# Changing a minibinder against a Kitasatospora C40 family peptidase

The target is a C40 family peptidase from Kitasatospora, possibly a single domain of the protein.

Target sequence: ASRSDGRTGLKGGSGGGGSKAAGGAGATSGSYAAAAVAAAEAQEGKPYVRGGNGPDSFDCSGLMVWAYAKAGISLPRTSEEQASAGTDIGTDISNARPGDLIIYFNDAHHVGMYVGGGQIIHAPRPGKSVQYLDATLMPISAIIRI

Starting binder sequence: MTDAELFRAYFTDREWDVLRRSILEYGEEEGYSPERSRAIVLELGRRVAENARASGRDAEPLEGTREERNLLAFMEDPENLRDLFRELQ

Computed backbone of the complex, before any changes:
Amino acid sequence: ASRSDGRTGLKGGSGGGGSKAAGGAGATSGSYAAAAVAAAEAQEGKPYVRGGNGPDSFDCSGLMVWAYAKAGISLPRTSEEQASAGTDIGTDISNARPGDLIIYFNDAHHVGMYVGGGQIIHAPRPGKSVQYLDATLMPISAIIRI
Amino acid sequence: MTDAELFRAYFTDREWDVLRRSILEYGEEEGYSPERSRAIVLELGRRVAENARASGRDAEPLEGTREERNLLAFMEDPENLRDLFRELQ
């Protein structure tokens, strides 16, 4: 099947519009990731609310659903389900790429989106807001590439 | 590099003190052994420092940055500490 390659903004400079769309899922996995990252980062400062899935408030997995929906990809609603929603990259943060879901704790009860530079963006808990955090402060149980 | 050298390169004295005291005080209050609490201090310290190094972040933390504020807020929240102690047990 053919599809438009939405991969833009990875590096400014040359490269204009002539996209080389590849049909394989692996070949296009990064293009929507940049859109998801941008969508998640735009939510910084919005409050955590249990069950929140945007636009005004989020819980941890609801932020992931919201962000990837803006990139045209439907994720399962809970962090536990998100822990198996893509390719398991393992737990080594040095292999993470922007857009990867970082699943935390053995029971997968928390999730954030990797944004590069060793950081995630996430909605942490009631009383807090969507914010950046060092990706390794909580124990990683899986890194999932959508 | 020793743990001590690593931690000095990537934490301010204040950040390190908050991390260490928060974990040790929580562990004592909740009945964990001092040895377990110290192991958690070292493990988290190493994770954050190694992540900073691998990410190319300079070993010159900026006081007042959003990253520092978020780290300190994380360590001062007992719900975060409860989850960490449960997971590493």

Every structure and binding effect described here is predicted by computation rather than measured.

## Aspartate 77 to tryptophan

The first variant changes binder aspartate 77 to tryptophan, and it is predicted to bind far more loosely than the baseline, the best design so far. Asp77 sits in a loop, where it packs against target Arg125 and forms a salt bridge with it. Tryptophan is bulky and cannot supply that negative charge, which may be why the variant has no reliable placement on the target.

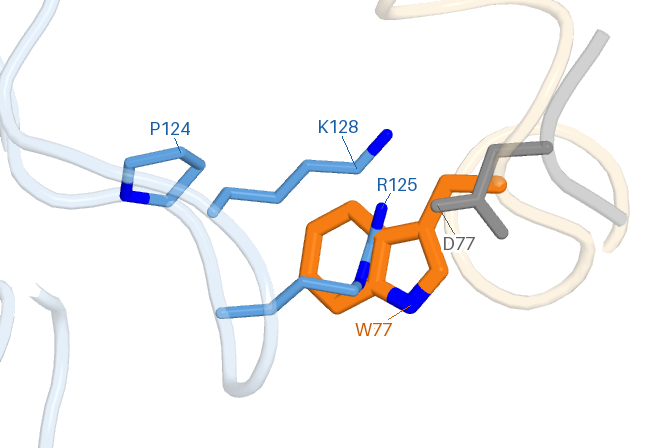
Aspartate 77 to tryptophan, overlaid on the baseline pose near target Pro124, Arg125 and Lys128, with the old side chain gray, the new one orange and target residues blue. These views use one predicted model apiece and draw its polar contacts as dashes; the text goes by what most predictions agree on, which may be fewer bonds.

## Aspartate 83 to tryptophan

With aspartate 83 changed to tryptophan, the modelled complex weakens. In helix 5, Asp83 packs against target Phe105, and tryptophan extends that contact to Leu137, Met138 and Pro139. Elsewhere, binder Asn51 gains packing on target Gly118, but binder Arg47, Val48 and Glu79 lose interactions with target Thr136, Leu137 and Arg125, respectively. The large ring seems to win its contacts at the expense of others.

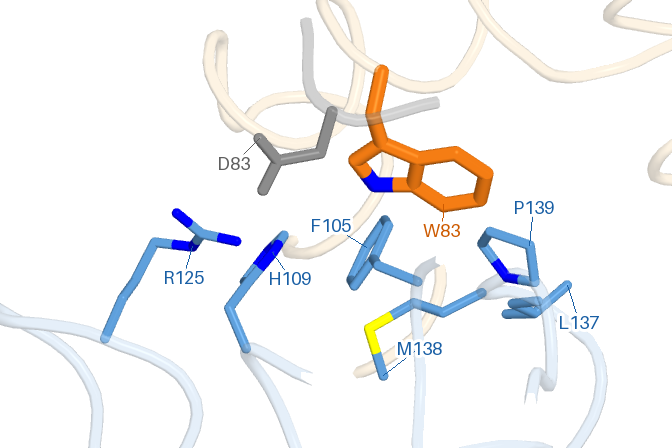
Aspartate 83 to tryptophan, with target Phe105, Leu137, Met138 and Pro139.

## Asparagine 51 to aspartate

Predicted binding strength for asparagine 51 to aspartate is far below the baseline. From helix 3, Asn51 hydrogen bonds to target Asp134 and the Gly118 backbone, and rests against Thr136. Aspartate has a similar shape, but it cannot donate hydrogen bonds and would bring a negative charge up to Asp134. Either could explain why no dependable complex emerges.

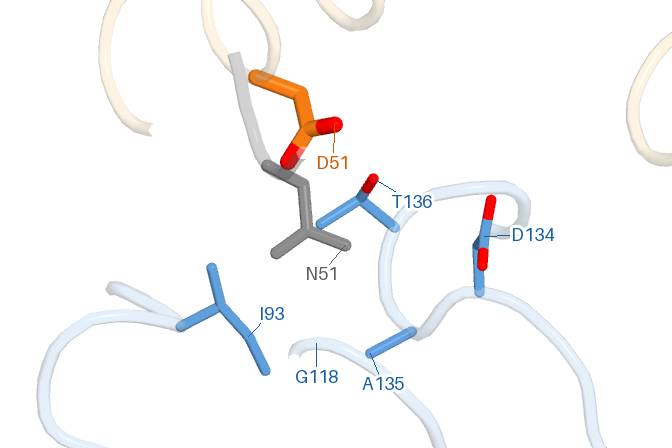
Asparagine 51 to aspartate, with target Gly118, Asp134 and Thr136.

## Asparagine 80 to aspartate

Versus the baseline, asparagine 80 to aspartate is predicted to bind about equally well. This helix 5 residue trades a hydrogen bond to target Arg125 for salt bridges with Arg125 and Lys128, and the binder shifts position. The charges are complementary, but exposed salt bridges often barely repay the cost of displacing water. The baseline keeps asparagine.

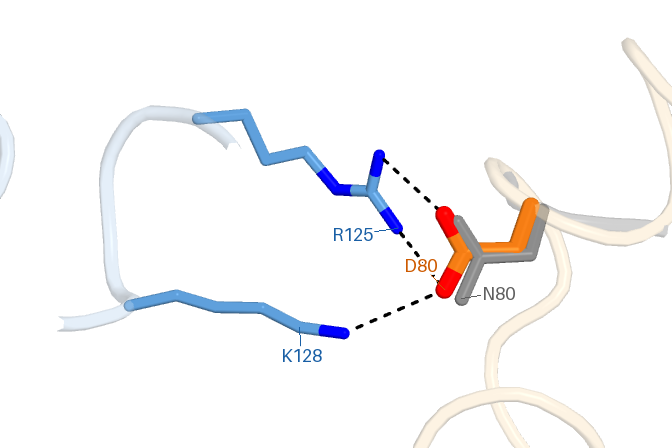
Asparagine 80 to aspartate beside target Arg125 and Lys128, with the earlier binder overlaid on the new pose.

## Arginine 47 to valine and leucine 84 to methionine

Changing arginine 47 to valine and leucine 84 to methionine brings a large predicted loss of affinity. In helix 3, Arg47 packs on target Pro139 and hydrogen bonds through its own backbone to Thr136. Leu84, in helix 5, only grazes target Leu137, Met138 and Pro139. The variant's position is uncertain. Valine's shorter reach is a plausible cause, but the effects of the two changes cannot be separated.

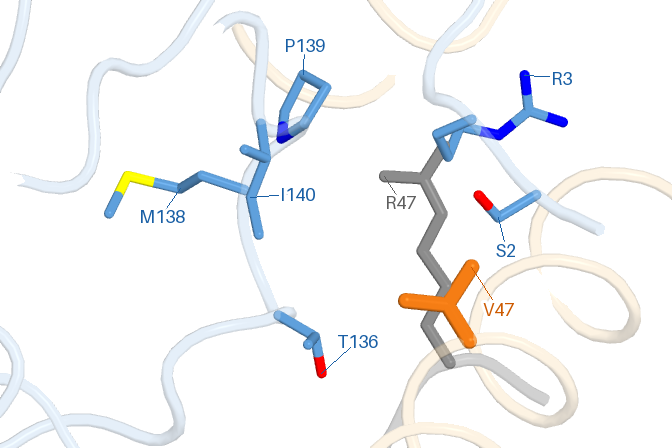
Arginine 47 to valine, with target Thr136, Met138 and Pro139.

## Valine 48 to alanine

The next change, valine 48 to alanine, gives a far looser binder in the model. Val48 in helix 3 packs against target Leu137, whereas alanine merely brushes Thr136. Binder Asn51 gains packing on target Gly118, but binder Ser55 loses its hydrogen bond there, and binder Glu87 approaches the like-charged target Asp107. A methyl group is probably too small to maintain the hydrophobic contact.

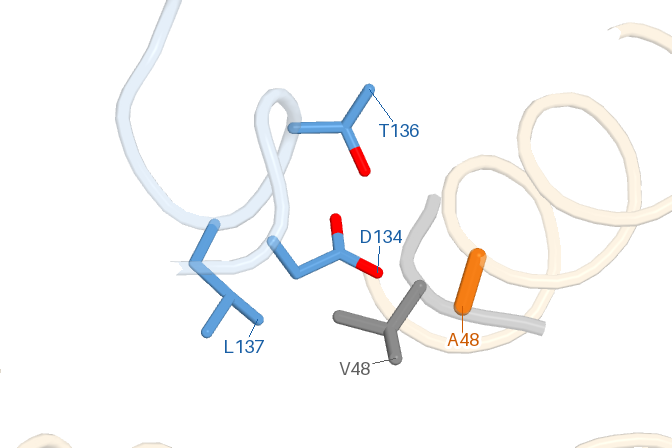
Valine 48 to alanine, with target Asp134, Thr136 and Leu137.

## Aspartate 83 to asparagine

Owing to the change of aspartate 83 to asparagine, the predicted complex strengthens greatly. Both side chains pack on target Phe105, and the only new feature, binder Glu87 nearing target Asp107, looks unfavorable. The contacts therefore do not explain the gain. Taken with the tryptophan result, it suggests that this site suits a side chain that is both neutral and compact. This variant becomes the baseline.

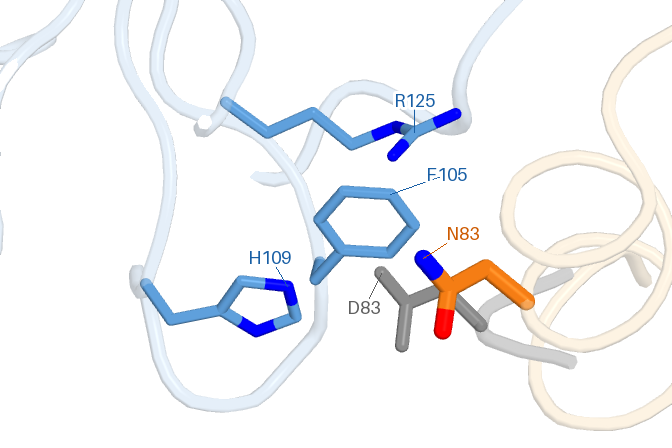
Aspartate 83 to asparagine, with target Phe105, His109 and Arg125.

## Asparagine 70 to aspartate

Computed binding strength for asparagine 70 to aspartate falls far below the baseline. Asn70, in helix 4, hydrogen bonds to the backbone of target Tyr132, which lies in a strand. The variant cannot be placed with confidence. If the amide donates its hydrogen to a backbone carbonyl, aspartate would be unable to take over that role.

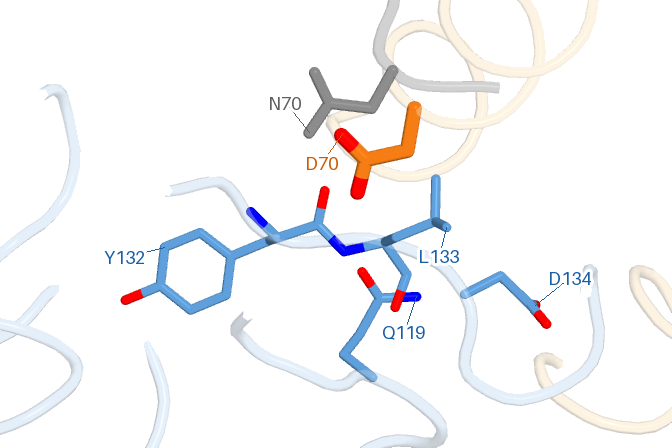
Asparagine 70 to aspartate, overlaid on the baseline pose near target Tyr132, Leu133 and Asp134.

## Glutamate 67 to aspartate and phenylalanine 74 to methionine

Versus the baseline, glutamate 67 to aspartate with phenylalanine 74 to methionine is expected to bind much worse. Both lie in helix 4. Glu67 hardly reaches target Gln119, while Phe74 covers the hydrophobic patch of target Leu133, Leu137 and Met138. No clear binding arrangement remains. Replacing a broad, rigid ring with a flexible chain is the likelier cause, though neither change is tested alone.

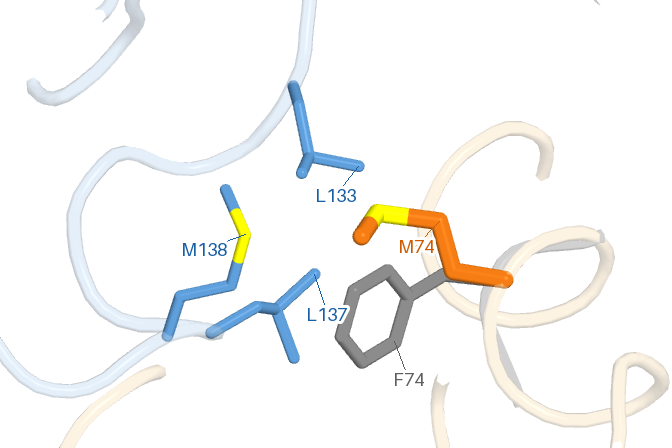
Phenylalanine 74 to methionine, overlaid on the baseline pose near target Leu133, Leu137 and Met138.

## Aspartate 77 to histidine

For aspartate 77 to histidine, the prediction is a large loss of affinity. Like tryptophan, histidine gives up the negative charge that pairs with target Arg125 and leaves the binder without a reliable position. Since the smaller ring also fares badly, the missing charge is a more likely common cause than bulk alone.

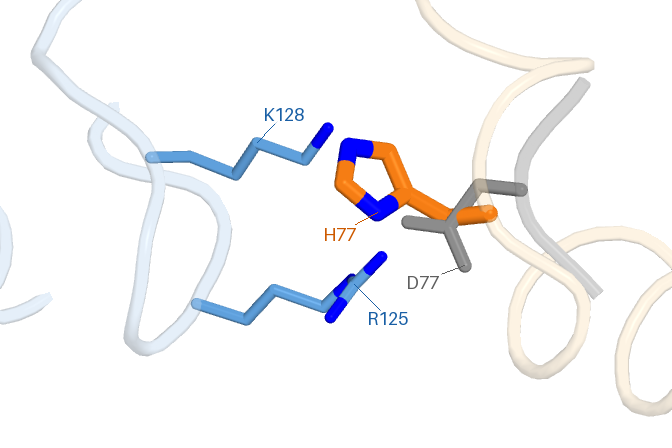
Aspartate 77 to histidine, overlaid on the baseline pose near target Arg125 and Lys128.

## Valine 48 to lysine

Changing valine 48 to lysine yields a binder predicted to hold the target more loosely. In this baseline, Val48 packs on target Asp134 and Leu137. Lysine stays against Asp134 and adds a salt bridge, but leaves Leu137. Binder Ala54 also gains packing on target Ser94, and binder Arg57 a hydrogen bond to the Gly117 backbone. These additions apparently cannot replace the hydrophobic contact, which alanine also loses.

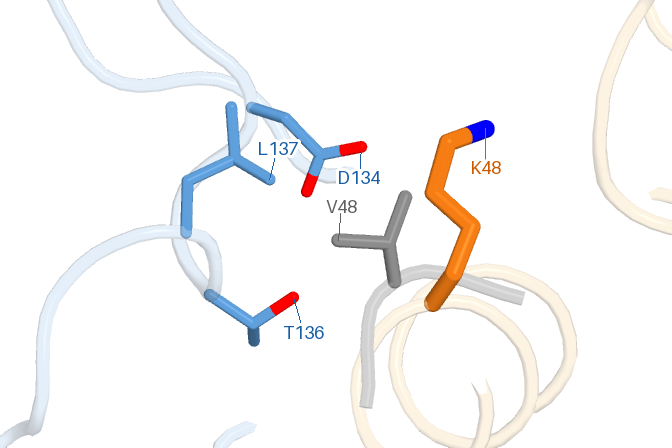
Valine 48 to lysine, with target Asp134, Thr136 and Leu137.

## Proline 61 to serine and leucine 71 to phenylalanine

With proline 61 changed to serine and leucine 71 to phenylalanine, the modelled complex strengthens. Loop position 61 makes no lasting target contact with either residue. In helix 4, phenylalanine packs on target Leu137 as leucine does, perhaps filling the space better, although serine could also contribute by altering the loop.

Binder Arg47 now packs on target Thr136 and hydrogen bonds to that residue's backbone instead of bonding through its own. Binder Arg57 bonds to the target Gly117 backbone, while binder Val48 leaves target Asp134 and binder Glu87 draws away from target Asp107. Both changes enter the baseline.

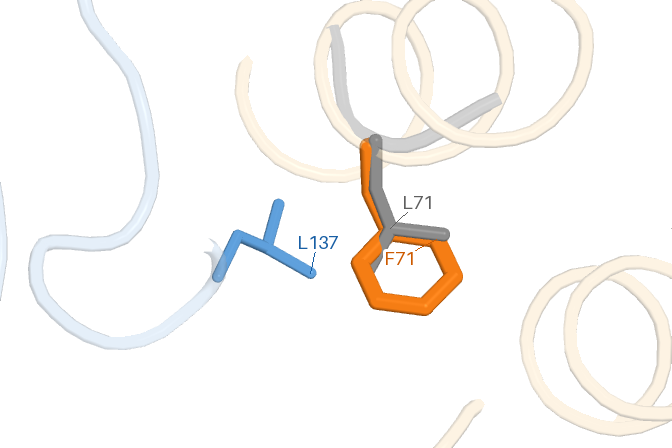
Leucine 71 to phenylalanine, with target Leu137.

## Leucine 84 to valine

Predicted binding strength for leucine 84 to valine is about level with the baseline. Leucine lightly touches target Leu137 and Pro139, and valine only Leu137. Nearby, binder Glu87 loses its packing on target Phe105 and its hydrogen bonds to Asn106, so this end of helix 5 seems to contribute little. Leucine is retained.

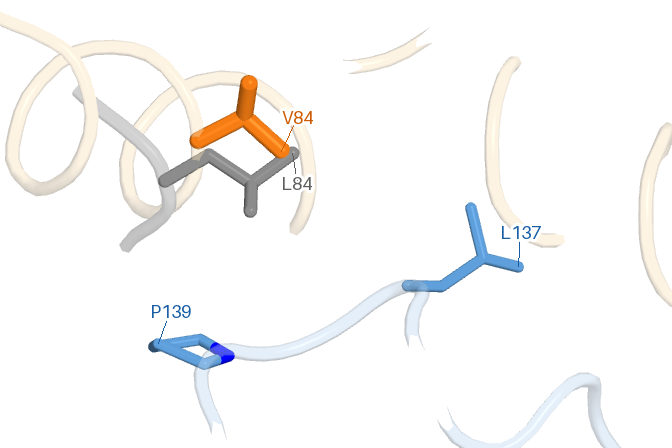
Leucine 84 to valine, with target Leu137 and Pro139.

## Leucine 44 to glutamine and arginine 47 to glutamate

Versus the baseline, leucine 44 to glutamine with arginine 47 to glutamate is predicted to bind far worse. Binder Leu44 packs on target Leu137, and Arg47 packs on Thr136 and bonds to its backbone. The changes make a hydrophobic residue polar and replace a hydrogen bond donor with an acceptor. Either or both could explain why this helix 3 variant has no convincing placement.

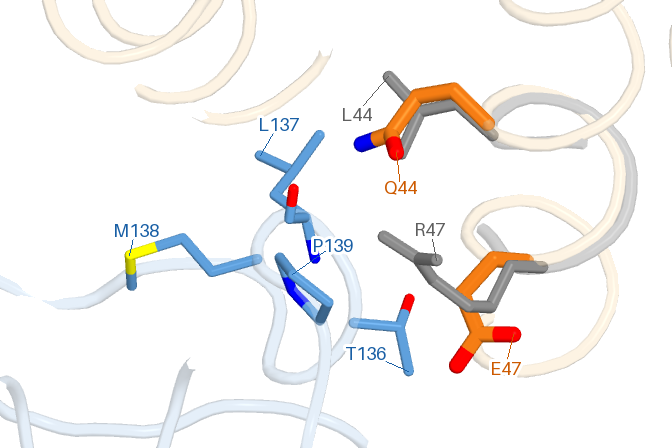
Leucine 44 to glutamine and arginine 47 to glutamate, overlaid on the baseline pose near target Thr136, Leu137 and Pro139.

## Valine 48 to glutamate

Valine 48 to glutamate points to a large drop in computed affinity. The variant has no dependable pose. Glutamate would put a charge against target Leu137, where valine packs, and close to the acidic Asp134. Repulsion there may explain why it costs more than lysine, which can pair with Asp134.

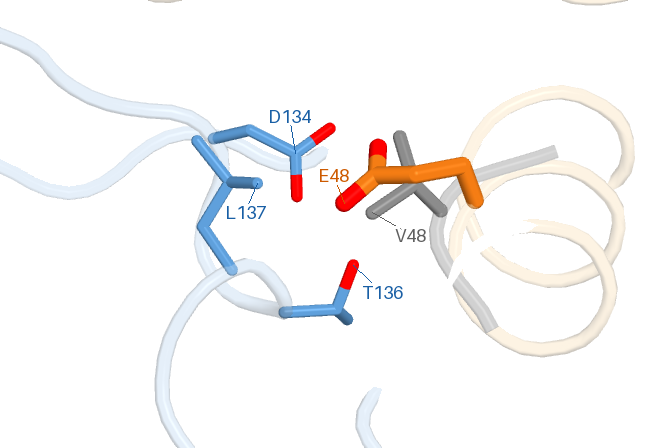
Valine 48 to glutamate, overlaid on the baseline pose near target Asp134, Thr136 and Leu137.

## Glutamate 87 to aspartate

The glutamate 87 to aspartate variant is predicted to bind about as tightly as the baseline. From helix 5, both acids pack on target Phe105, Asn106 and Pro139 and hydrogen bond to the side chain and backbone of Asn106. The site evidently accommodates either length, and glutamate stays.

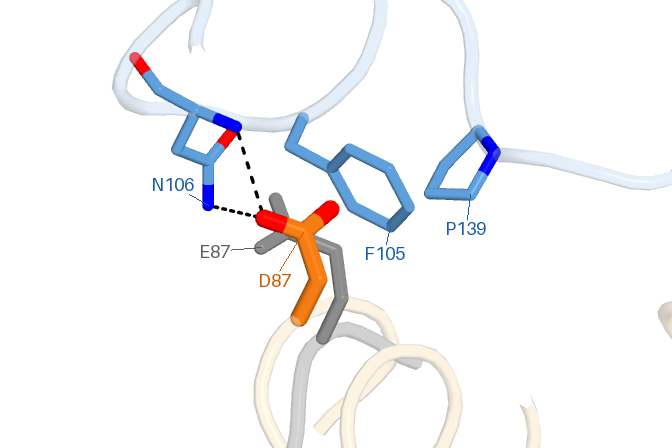
Glutamate 87 to aspartate, with target Phe105, Asn106 and Pro139.

## Arginine 57 to leucine

When arginine 57 is changed to leucine, the predicted complex weakens sharply. From its loop, Arg57 forms a salt bridge with target Asp134 and a hydrogen bond to the Gly117 backbone. Leucine can make neither. The binder shifts, leaving Leu57 against target Gly6 and Arg7, and binder Glu67 against Arg7. This suggests that arginine helps hold the binder in position.

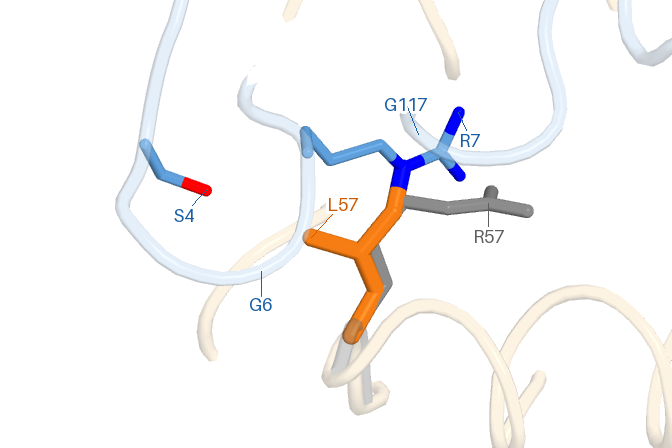
Arginine 57 to leucine near target Gly6, Arg7 and Gly117, with the earlier binder overlaid on the new pose.

## Alanine 52 to arginine

Computed binding strength for alanine 52 to arginine is higher than for the baseline. Ala52 in helix 3 has no persistent target contact, and arginine only skims target Asp134. Binder Arg47 adds a hydrogen bond to the target Leu137 backbone. Binder Arg57 packs on target Gly118 and bonds to its backbone, while binder Ser55 loses its bond there. The benefit may come from these rearrangements or from extra positive charge near Asp134. This variant becomes the baseline.

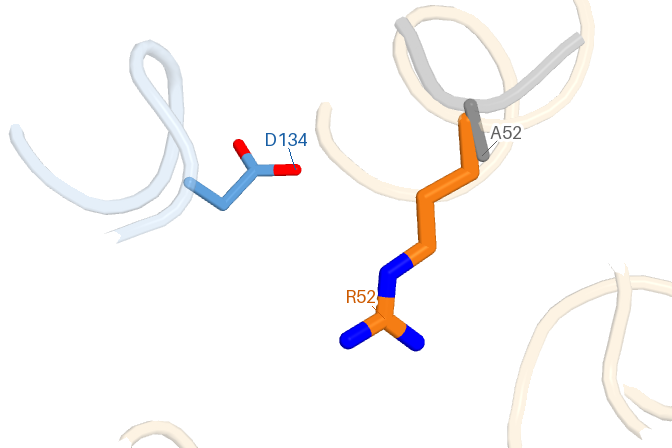
Alanine 52 to arginine, with target Asp134.

## The resulting design

The best design overall carries alanine 52 to arginine, proline 61 to serine, leucine 71 to phenylalanine and aspartate 83 to asparagine. It is predicted to bind far better than the starting design, with a confidently modelled interface.

Final binder sequence: MTDAELFRAYFTDREWDVLRRSILEYGEEEGYSPERSRAIVLELGRRVAENRRASGRDAESLEGTREERNFLAFMEDPENLRNLFRELQ

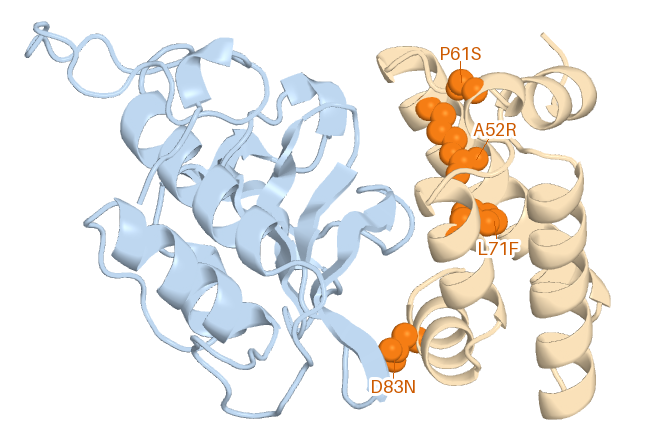
The whole final complex, with the target pale blue, the binder pale orange and the side chains that differ from the start as orange spheres.

## What this target wants from a binder

The predictions favor a hydrophobic cluster around target Leu137, built from binder Leu44, Val48, Phe71 and Phe74. Valine at 48 outperforms both a smaller residue and charged ones. The evidence for the other three is less direct, because they are changed only in pairs with other residues.

Around this cluster, the predictions favor matched polar groups. Binder Asn51 and Arg57 engage target Asp134 and the Gly117–Gly118 loop, with Arg52 adding positive charge nearby. Binder Asn70 meets the target Tyr132 backbone, and binder Arg47 the backbone of Thr136 and Leu137. Target Arg125 calls for an acid at binder position 77, while target Phe105 suits a compact, neutral asparagine at 83. Binder positions 80, 84 and 87 tolerate the conservative changes tested singly.

The changes to avoid, by these predictions, are acids at binder positions 48, 51 and 70, loss of charge at 57 or 77, and a bulky ring at 83. Added salt bridges or packing are unlikely to help when they displace the contacts with target Leu137.